# Designing a nanobody against a DUF2442 protein

A tryptophan on a β-strand is the landmark of this site on a DUF2442 domain-containing protein from Flavobacterium. Around it lie acidic side chains, loops and a short helix.

Target sequence: MLKVTRIVEINQYTLTCEFDSGAVKKLDILPLIENQKHLNGVASLKNKTLFDQVAVGPMGEVFWPNIVNSKSGDVWNYDISPEYVFFHGSDID

Starting nanobody: QVQLQESGGGLVQAGGSLRLSCAASGNIFGGRVMGWYRQAPGKEREFVAAINYGGSTDYADSVKGRFTISRDNAKNTVYLQMNSLKPEDTAVYYCASGWGDYWGQGTQVTVSS

In silico complex, binder last:
Amino acid sequence: MLKVTRIVEINQYTLTCEFDSGAVKKLDILPLIENQKHLNGVASLKNKTLFDQVAVGPMGEVFWPNIVNSKSGDVWNYDISPEYVFFHGSDID
Amino acid sequence: QVQLQESGGGLVQAGGSLRLSCAASGNIFGGRVMGWYRQAPGKEREFVAAINYGGSTDYADSVKGRFTISRDNAKNTVYLQMNSLKPEDTAVYYCASGWGDYWGQGTQVTVSS
Repeated sequence: MLKVTRIVEINQYTLTCEFDSGAVKKLDILPLIENQKHLNGVASLKNKTLFDQVAVGPMGEVFWPNIVNSKSGDVWNYDISPEYVFFHGSDID
Repeated sequence: QVQLQESGGGLVQAGGSLRLSCAASGNIFGGRVMGWYRQAPGKEREFVAAINYGGSTDYADSVKGRFTISRDNAKNTVYLQMNSLKPEDTAVYYCASGWGDYWGQGTQVTVSS
């Protein structure tokens, strides 16, 4: 089962994530922030204070609380699957 | 490898109904927002519906009242029930995990007048 267990390092727009397997991957988030035109609120993650609030969810996902504004007026989390982090992230040398 | 597999598309007359399914493999479903998007020829991909981890839903104005998103967490499957279909609903429909970190291959829905 692939799960992020810990975020080891947060550097503006990159996350270094440790997995339950022991693997460590580094992922650039900026392309996701810039390419999510259909989502209201994701651009706020360019704010360092909000970006640094990233956390690991109960299913091993990576999420930022209260980022996406729904059409009904509710605010939902922005999240990324552990598989996305693992397969699109880079190995740490 | 993570995969999303859509099914249930097809040709239907205006006023008809279709139900789309999206089966998720891997650990991309649980605890996550799941959604449906669509892309008509010559247009950008647009949001259709989302369902969050607690079952709350959100819809684009153009489909509200006609489309219903639902999920079966035990089967890692999300559904889109499409009623009262219009020719304007013709598009390739994509399932997405989260807010689009993974996309399915898409399933064609064609609504004839």

All structures and outcomes here are computed predictions, and real binding may differ. Residues are numbered sequentially along each chain, without an antibody numbering scheme. Mutations are always in the nanobody, and each variant is built on and compared with the incumbent, the best design so far.

## 1. Ala50→Met

Problem: Ala50 in CDR2 rests against the target's Trp76. Should Ala50→Met go into affinity maturation?

Solution: It is optional; predicted binding seems unaffected, and the starting design stays. Methionine adds contact with the target's Lys71, and nanobody Tyr53 meets target Met59, but nanobody Trp99 leaves Trp76. These changes may cancel out.

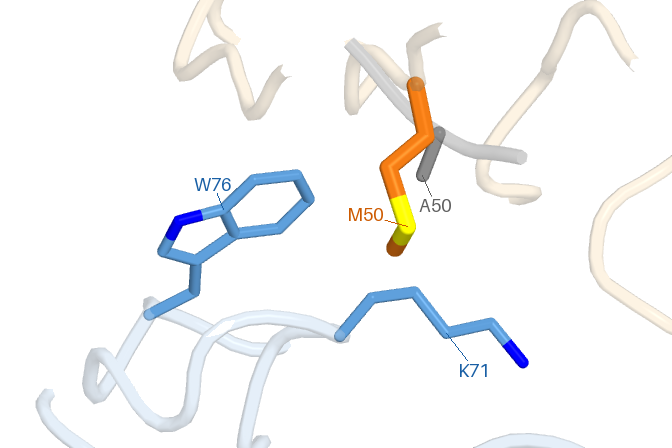
Ala50→Met beside Lys71 and Trp76, with the old side chain gray, the new one orange and target residues blue. Throughout, dashed lines are the polar contacts of just the one model drawn; a bond that most other predictions lack is treated as absent in the text.

## 2. Asn52→Asp

Problem: Asn52 in CDR2 also lies against the target's Trp76. How does Asn52→Asp affect the bound state?

Solution: The bound state is predicted to be destabilised, and the mutation is dropped. No reliable binding arrangement emerges. Aspartate keeps the shape of asparagine, so its negative charge or lack of a hydrogen-bond donor may be responsible.

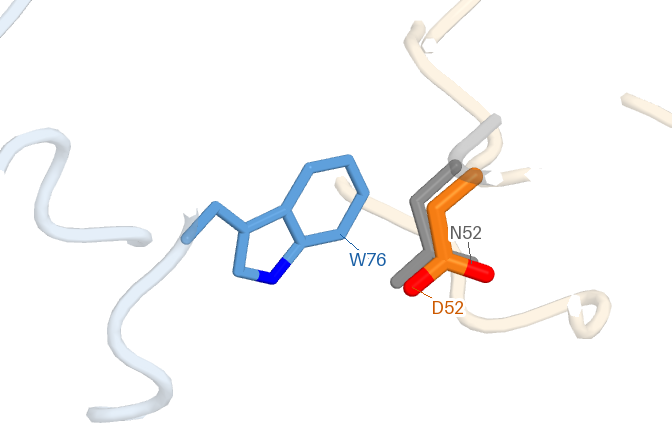
Asn52→Asp with the target's Trp76.

## 3. Gly30→Arg/Arg32→Val

Problem: In CDR1, Gly30 grazes the target's Met59, while Arg32 forms a salt bridge with its Asp79 and touches its Ser81. If the budget covers only improvements, does Gly30→Arg/Arg32→Val qualify?

Solution: It qualifies; predicted binding goes up, and this becomes the incumbent. Arg30 lies against the target's Tyr84, and Val32 fits against Asp79 and Ser81. The salt bridge appears dispensable, though neither mutation can be credited alone.

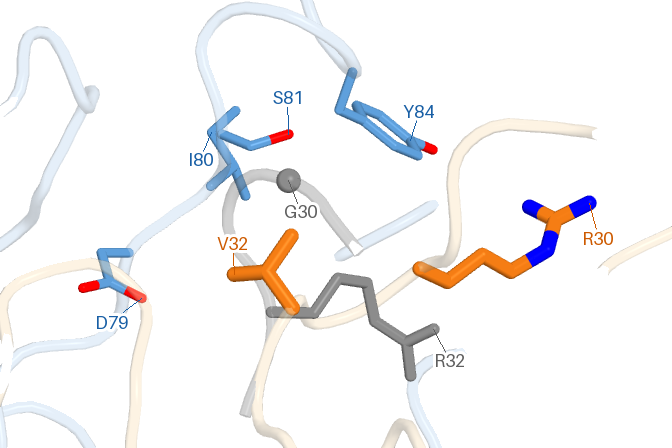
Gly30→Arg/Arg32→Val near the target's Asp79, Ser81 and Tyr84, with the old binder overlaid on the new pose.

## 4. Ala50→Glu

Problem: Ala50 now only brushes the target's Trp76. Would Ala50→Glu hurt binding?

Solution: No, it is predicted to help, and it is carried forward. The nanobody shifts, and Glu50 contacts the target's Trp76 and Lys71, hydrogen-bonding to the lysine's backbone. Nanobody Trp99 leaves Trp76. Methionine reached the same two residues without benefit, which suggests that the polar tip matters.

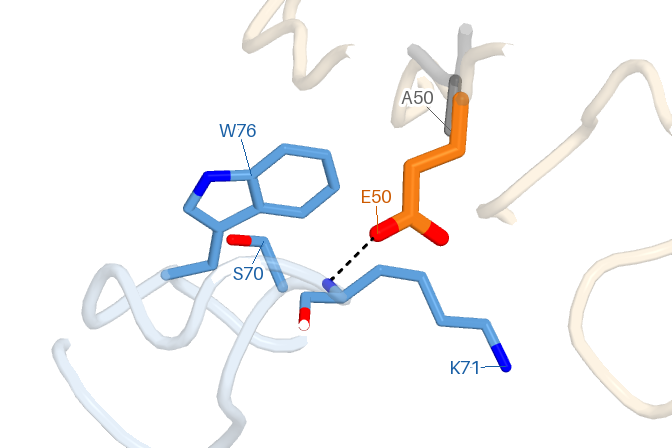
Ala50→Glu with the target's Ser70, Lys71 and Trp76.

## 5. Ser56→Lys

Problem: Ser56 in CDR2 touches the target's Trp76. Is Ser56→Lys an improvement over the incumbent?

Solution: No, it is predicted to be on par, so serine stays. Lysine keeps the Trp76 contact and finds no new partner, perhaps because its flexible end points into solvent.

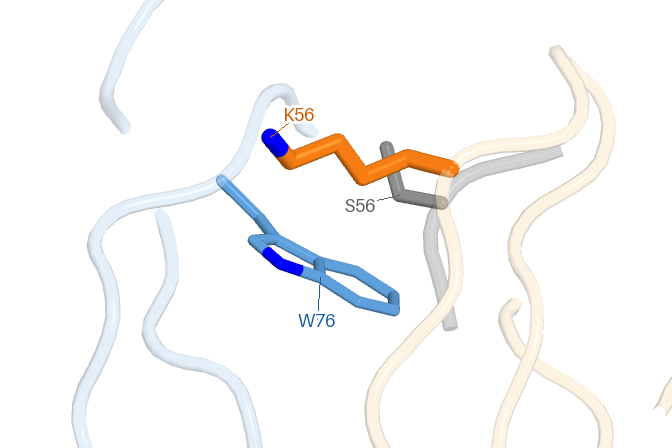
Ser56→Lys beside the target's Trp76.

## 6. Tyr53→Gly

Problem: Tyr53 in CDR2 contacts the target's Met59, Glu61, Ser81 and Pro82. It hydrogen-bonds to target Glu83 and, through its own backbone, to Asp79. Does Tyr53→Gly belong in affinity maturation?

Solution: No; it is predicted to undermine binding and is left out. Glycine holds no lasting contact, and the nanobody shifts, pulling Glu50 from target Lys71 and Asn52 from target Asp79. New contacts through nanobody Val2, Asn27 and Arg30 apparently cannot replace the ring.

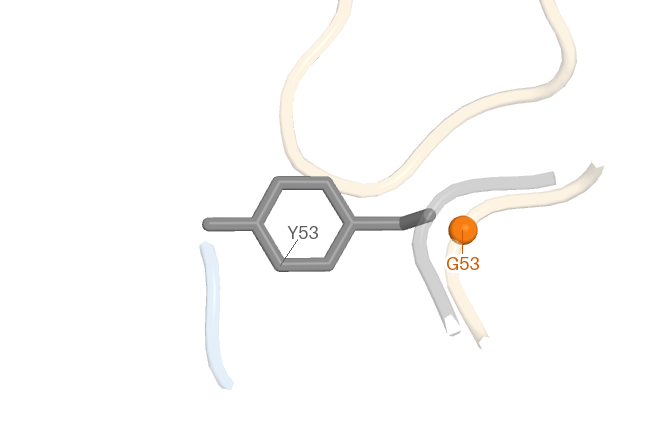
Tyr53→Gly, with the old binder overlaid on the new pose and no target residue near enough to draw.

## 7. Trp99→Arg

Problem: Trp99 in CDR3 now leans only on the target's Leu39. What does Trp99→Arg do to the bound state?

Solution: The modelled bound state is stabilised, making this the incumbent. Arginine keeps Leu39, adds the target's His38 and Lys71, and hydrogen-bonds to the backbone of its Asn69. A long, flexible hydrogen-bond donor seems to suit these loops better than a rigid ring.

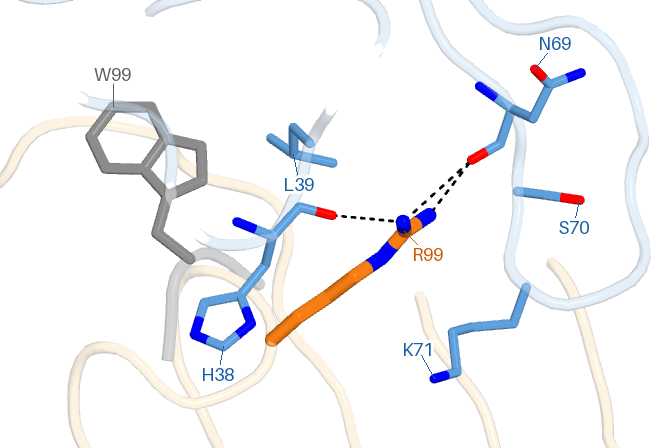
Trp99→Arg among the target's His38, Leu39, Asn69 and Lys71, with the old binder overlaid on the new pose.

## 8. Tyr53→Glu

Problem: Tyr53 still covers the target's Met59, Glu61, Ser81 and Pro82, with its backbone bonded to Asp79. Does Tyr53→Glu earn a place on a tight budget?

Solution: It doesn't; predicted binding falls sharply, and no trustworthy pose is found. Losing the ring probably removes important packing, and a negative charge near the target's Glu61 and Asp79 may add repulsion.

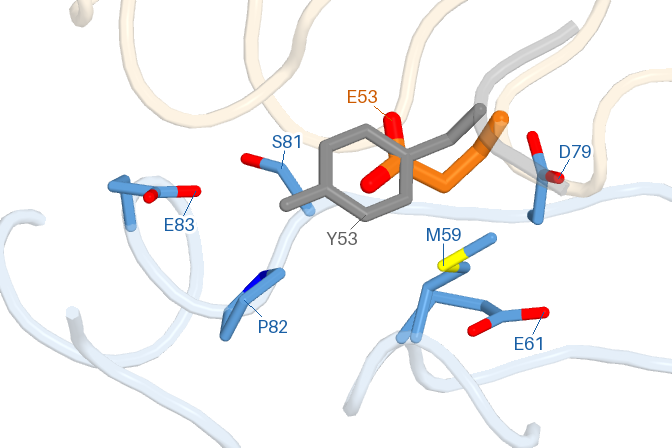
Tyr53→Glu overlaid on the earlier design's pose, near the target's Met59, Glu61, Asp79 and Pro82.

## 9. Asn52→Asp/Gly54→Ala

Problem: Asn52 sits against the target's Trp76 and Asp79, and the backbone of Gly54 in CDR2 hydrogen-bonds to Asp79. Would Asn52→Asp/Gly54→Ala harm binding?

Solution: Yes, it is predicted to hurt badly and is discarded. The nanobody cannot be placed with confidence. Asp52 was already unfavorable in an earlier design and may repel Asp79; alanine's share cannot be separated.

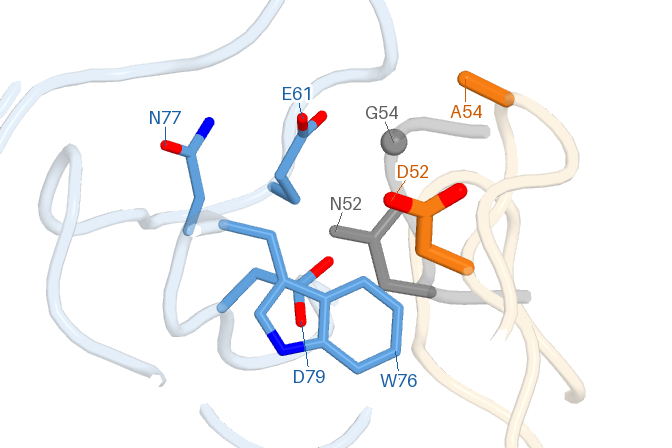
Asn52→Asp/Gly54→Ala with the target's Glu61, Trp76, Asn77 and Asp79.

## 10. Asn52→Lys

Problem: Asn52 neighbors both the target's Trp76 and its acidic Asp79. Does Asn52→Lys improve on the incumbent?

Solution: No, it is predicted to be a large step backward, again without a dependable pose, so asparagine stays. Lysine could in principle pair with Asp79 but may be too long. With both charges faring poorly, the position seems to favor a compact, neutral side chain.

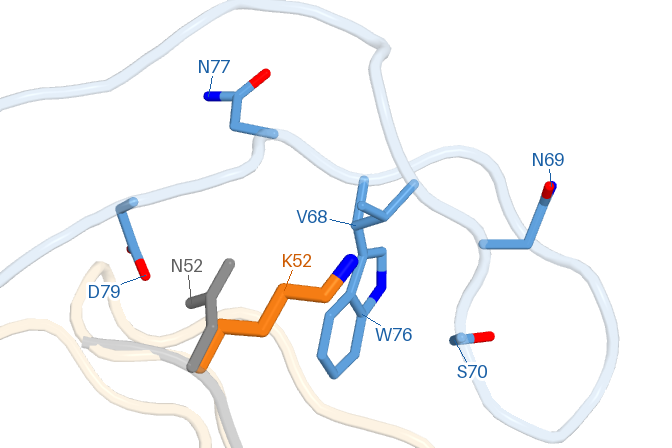
Asn52→Lys overlaid on the earlier design's pose, near the target's Asn69, Trp76 and Asp79.

## 11. Ser56→Ile

Problem: Ser56 offers a small polar side chain to the target's Trp76. Should Ser56→Ile go forward to affinity maturation?

Solution: No; it is predicted to weaken binding severely. Isoleucine still touches Trp76, and nanobody Asn52 even gains a hydrogen bond to target Asp79, so the contacts do not explain the loss. Since lysine was tolerated earlier, branching close to the backbone is one possible cause.

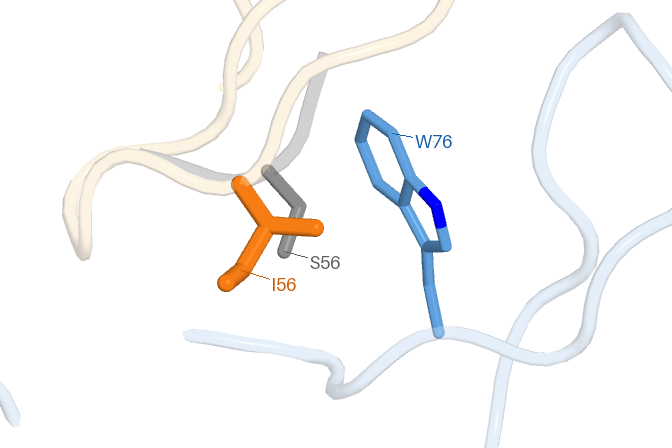
Ser56→Ile beside the target's Trp76.

## 12. Arg30→Ile/Glu50→Tyr

Problem: Arg30 lies on the target's Tyr84 and hydrogen-bonds to its Asn35 backbone. Glu50 contacts the target's Trp76 and Lys71, bonding to the latter's backbone. How does the bound state respond to Arg30→Ile/Glu50→Tyr?

Solution: It is strongly destabilised in the prediction, and the incumbent stands. Ile30 finds no stable partner. Tyr50 keeps Lys71 and Trp76 and reaches the target's Leu39, but its hydrogen bond goes to the target's His38 backbone instead. Nanobody Arg99 loses Asn69 and Lys71, possibly displaced by the ring. Either mutation could be responsible.

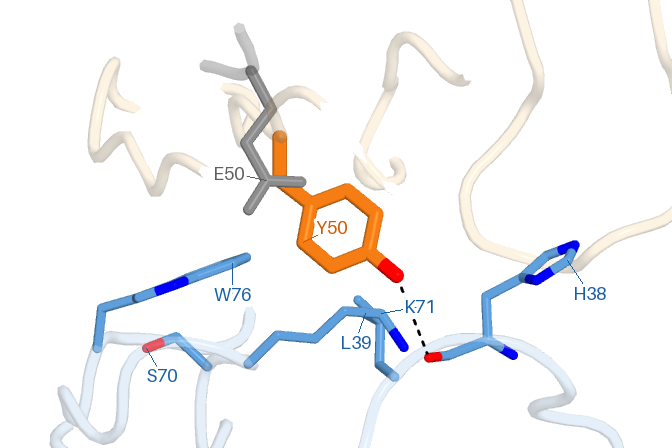
Glu50→Tyr with the target's His38, Leu39, Lys71 and Trp76.

## 13. Gly98→Leu/Asp101→His

Problem: In CDR3, Gly98 skims the target's His38, and Asp101 skims its Lys37 and His38. With funds only for better binders, does Gly98→Leu/Asp101→His qualify?

Solution: It doesn't; predicted binding drops steeply. Leu98 contacts the target's His38 and Leu39, and His101 hydrogen-bonds to His38, but nanobody Arg99 loses its contact with that histidine. The added bulk may disturb CDR3, though the contacts hardly account for so large a fall.

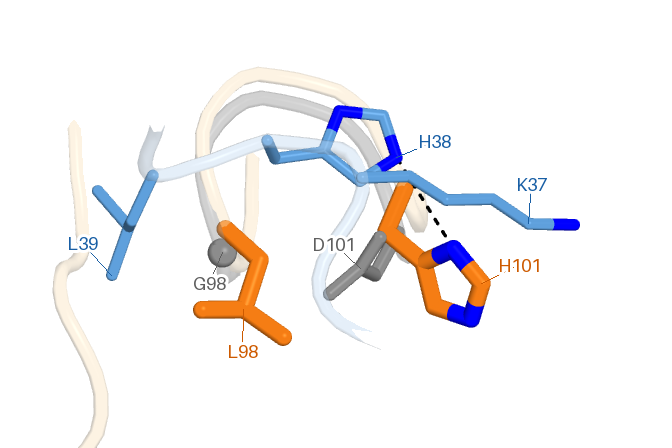
Gly98→Leu/Asp101→His beside the target's Lys37, His38 and Leu39.

## 14. Val32→Leu/Gly54→Lys

Problem: Val32 touches the target's Ser81, and the Gly54 backbone bonds to its Asp79. Would Val32→Leu/Gly54→Lys weaken the nanobody's hold?

Solution: Yes, it is predicted to do so greatly, and neither mutation is kept. Both new side chains only graze the target. Nanobody Asn52 leaves Asp79, and Tyr53 still touches it but loses its backbone bond there and its contact with target Pro82. Nanobody Arg99 also sits close to the like-charged target Lys71. A disturbed CDR2 turn is plausible, but the two mutations are not separated.

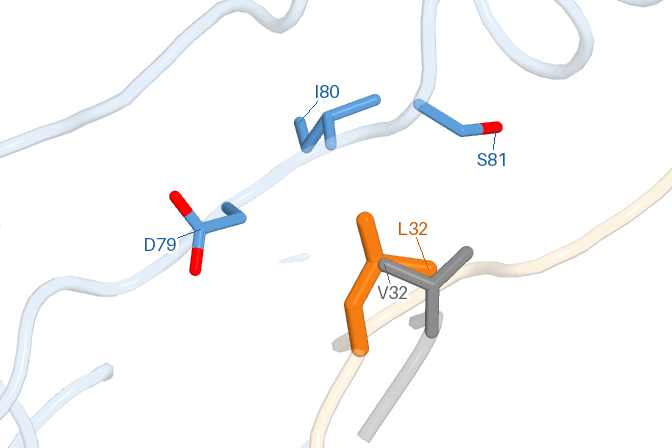
Val32→Leu with the target's Asp79, Ile80 and Ser81.

## 15. Arg30→His/Gly100→Met

Problem: Arg30 links the target's Asn35 backbone and Tyr84, while Gly100 in CDR3 has only a glancing contact with its His38. Is Arg30→His/Gly100→Met better than the incumbent?

Solution: No, it is a predicted step backward and is set aside. His30 loses the hydrogen bond and scarcely reaches Tyr84, while Met100 gains no firmer hold on His38. Histidine may be too short, although methionine could also contribute.

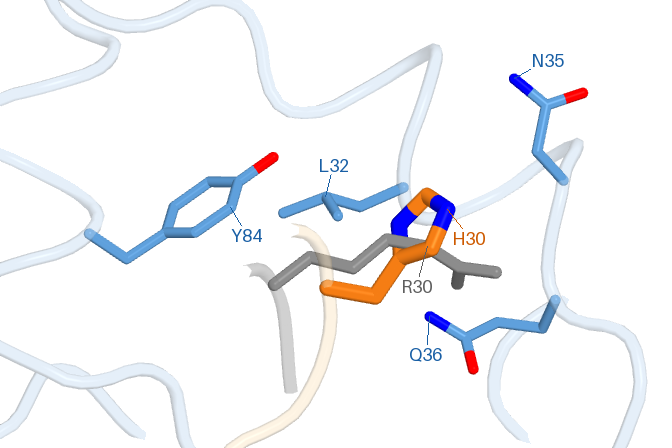
Arg30→His near the target's Asn35, Gln36 and Tyr84.

## 16. Tyr53→Ser

Problem: Tyr53 spans the target's Met59, Glu61, Ser81 and Pro82 and bonds to Asp79 through its backbone. Is Tyr53→Ser one for affinity maturation?

Solution: No; it is predicted to undermine binding heavily, leaving no convincing pose. Serine keeps a hydroxyl but lacks tyrosine's reach. Together with glycine and glutamate, this points to the ring's broad surface as the important feature.

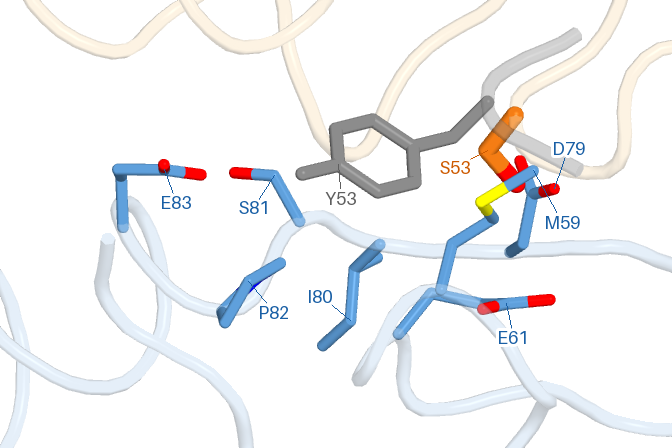
Tyr53→Ser overlaid on the earlier design's pose, near the target's Met59, Glu61, Ser81 and Pro82.

## 17. Asn52→Asp/Gly100→Asp

Problem: Asn52 contacts the target's Trp76 and Asp79, and Gly100 lightly touches its His38. What is the impact of Asn52→Asp/Gly100→Asp on the bound state?

Solution: The predicted bound state is greatly destabilised, and the incumbent remains. Asp100 hydrogen-bonds to His38, and Asp52 keeps Trp76 but sits close to the equally negative Asp79. Nanobody Tyr53 and Gly54 lose their backbone bonds to Asp79, and Arg99 nears the positive charge of target Lys71. Repulsion at position 52 fits the earlier aspartate variants, though Asp100 is never tested alone.

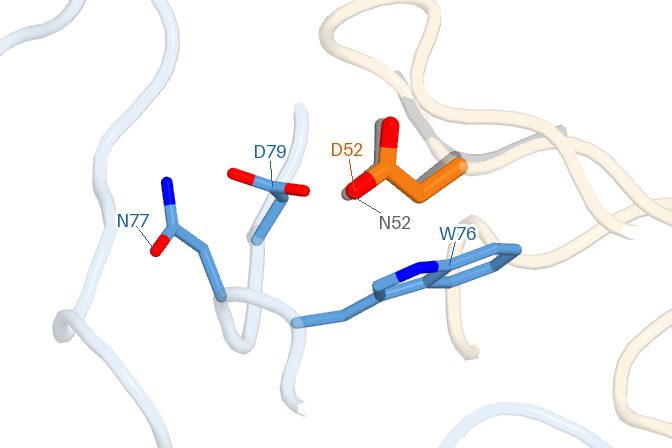
Asn52→Asp with the target's Trp76, Asn77 and Asp79.

## What does this target want from a binder?

The best design is variant 7, carrying Gly30→Arg/Arg32→Val/Ala50→Glu/Trp99→Arg. It is predicted to bind far better than the starting nanobody, with a confidently modelled interface.

Final nanobody: QVQLQESGGGLVQAGGSLRLSCAASGNIFRGVVMGWYRQAPGKEREFVAEINYGGSTDYADSVKGRFTISRDNAKNTVYLQMNSLKPEDTAVYYCASGRGDYWGQGTQVTVSS

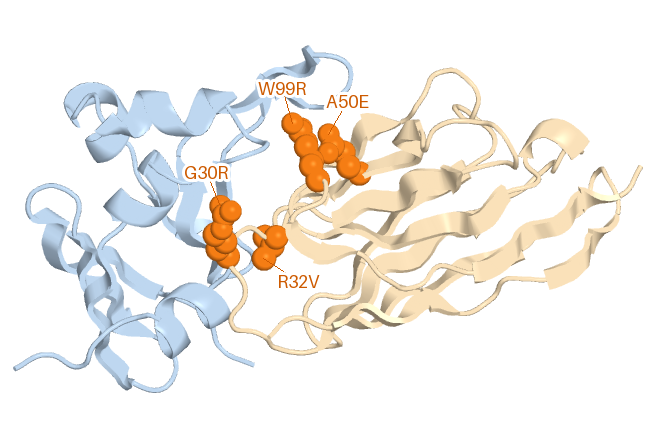
The final complex, with the target pale blue, the nanobody pale orange and side chains that differ from the start as orange spheres.

The predictions favor a CDR2 fitted closely around the target's Trp76 and Asp79. That means compact, neutral Asn52, an aromatic Tyr53 covering the target's Met59 and Pro82, and backbone hydrogen bonds from Tyr53 and Gly54 to Asp79. Position 56 accepts serine or lysine. Nanobody Phe47 and Asp58 also contact the target's loop around Lys71, but are untested.

Around this core, the predictions favor long polar side chains that reach the target's backbone: Glu50 to Lys71, Arg99 to Asn69, and Arg30, introduced together with Val32, to Asn35.

They disfavor aspartate or lysine at nanobody position 52, losing the ring at 53, and isoleucine at 56. Replacing Gly54, Gly98 or Gly100 also fares poorly, though only tested in pairs of mutations, and extra contacts with the target's His38 do not guarantee better predicted binding.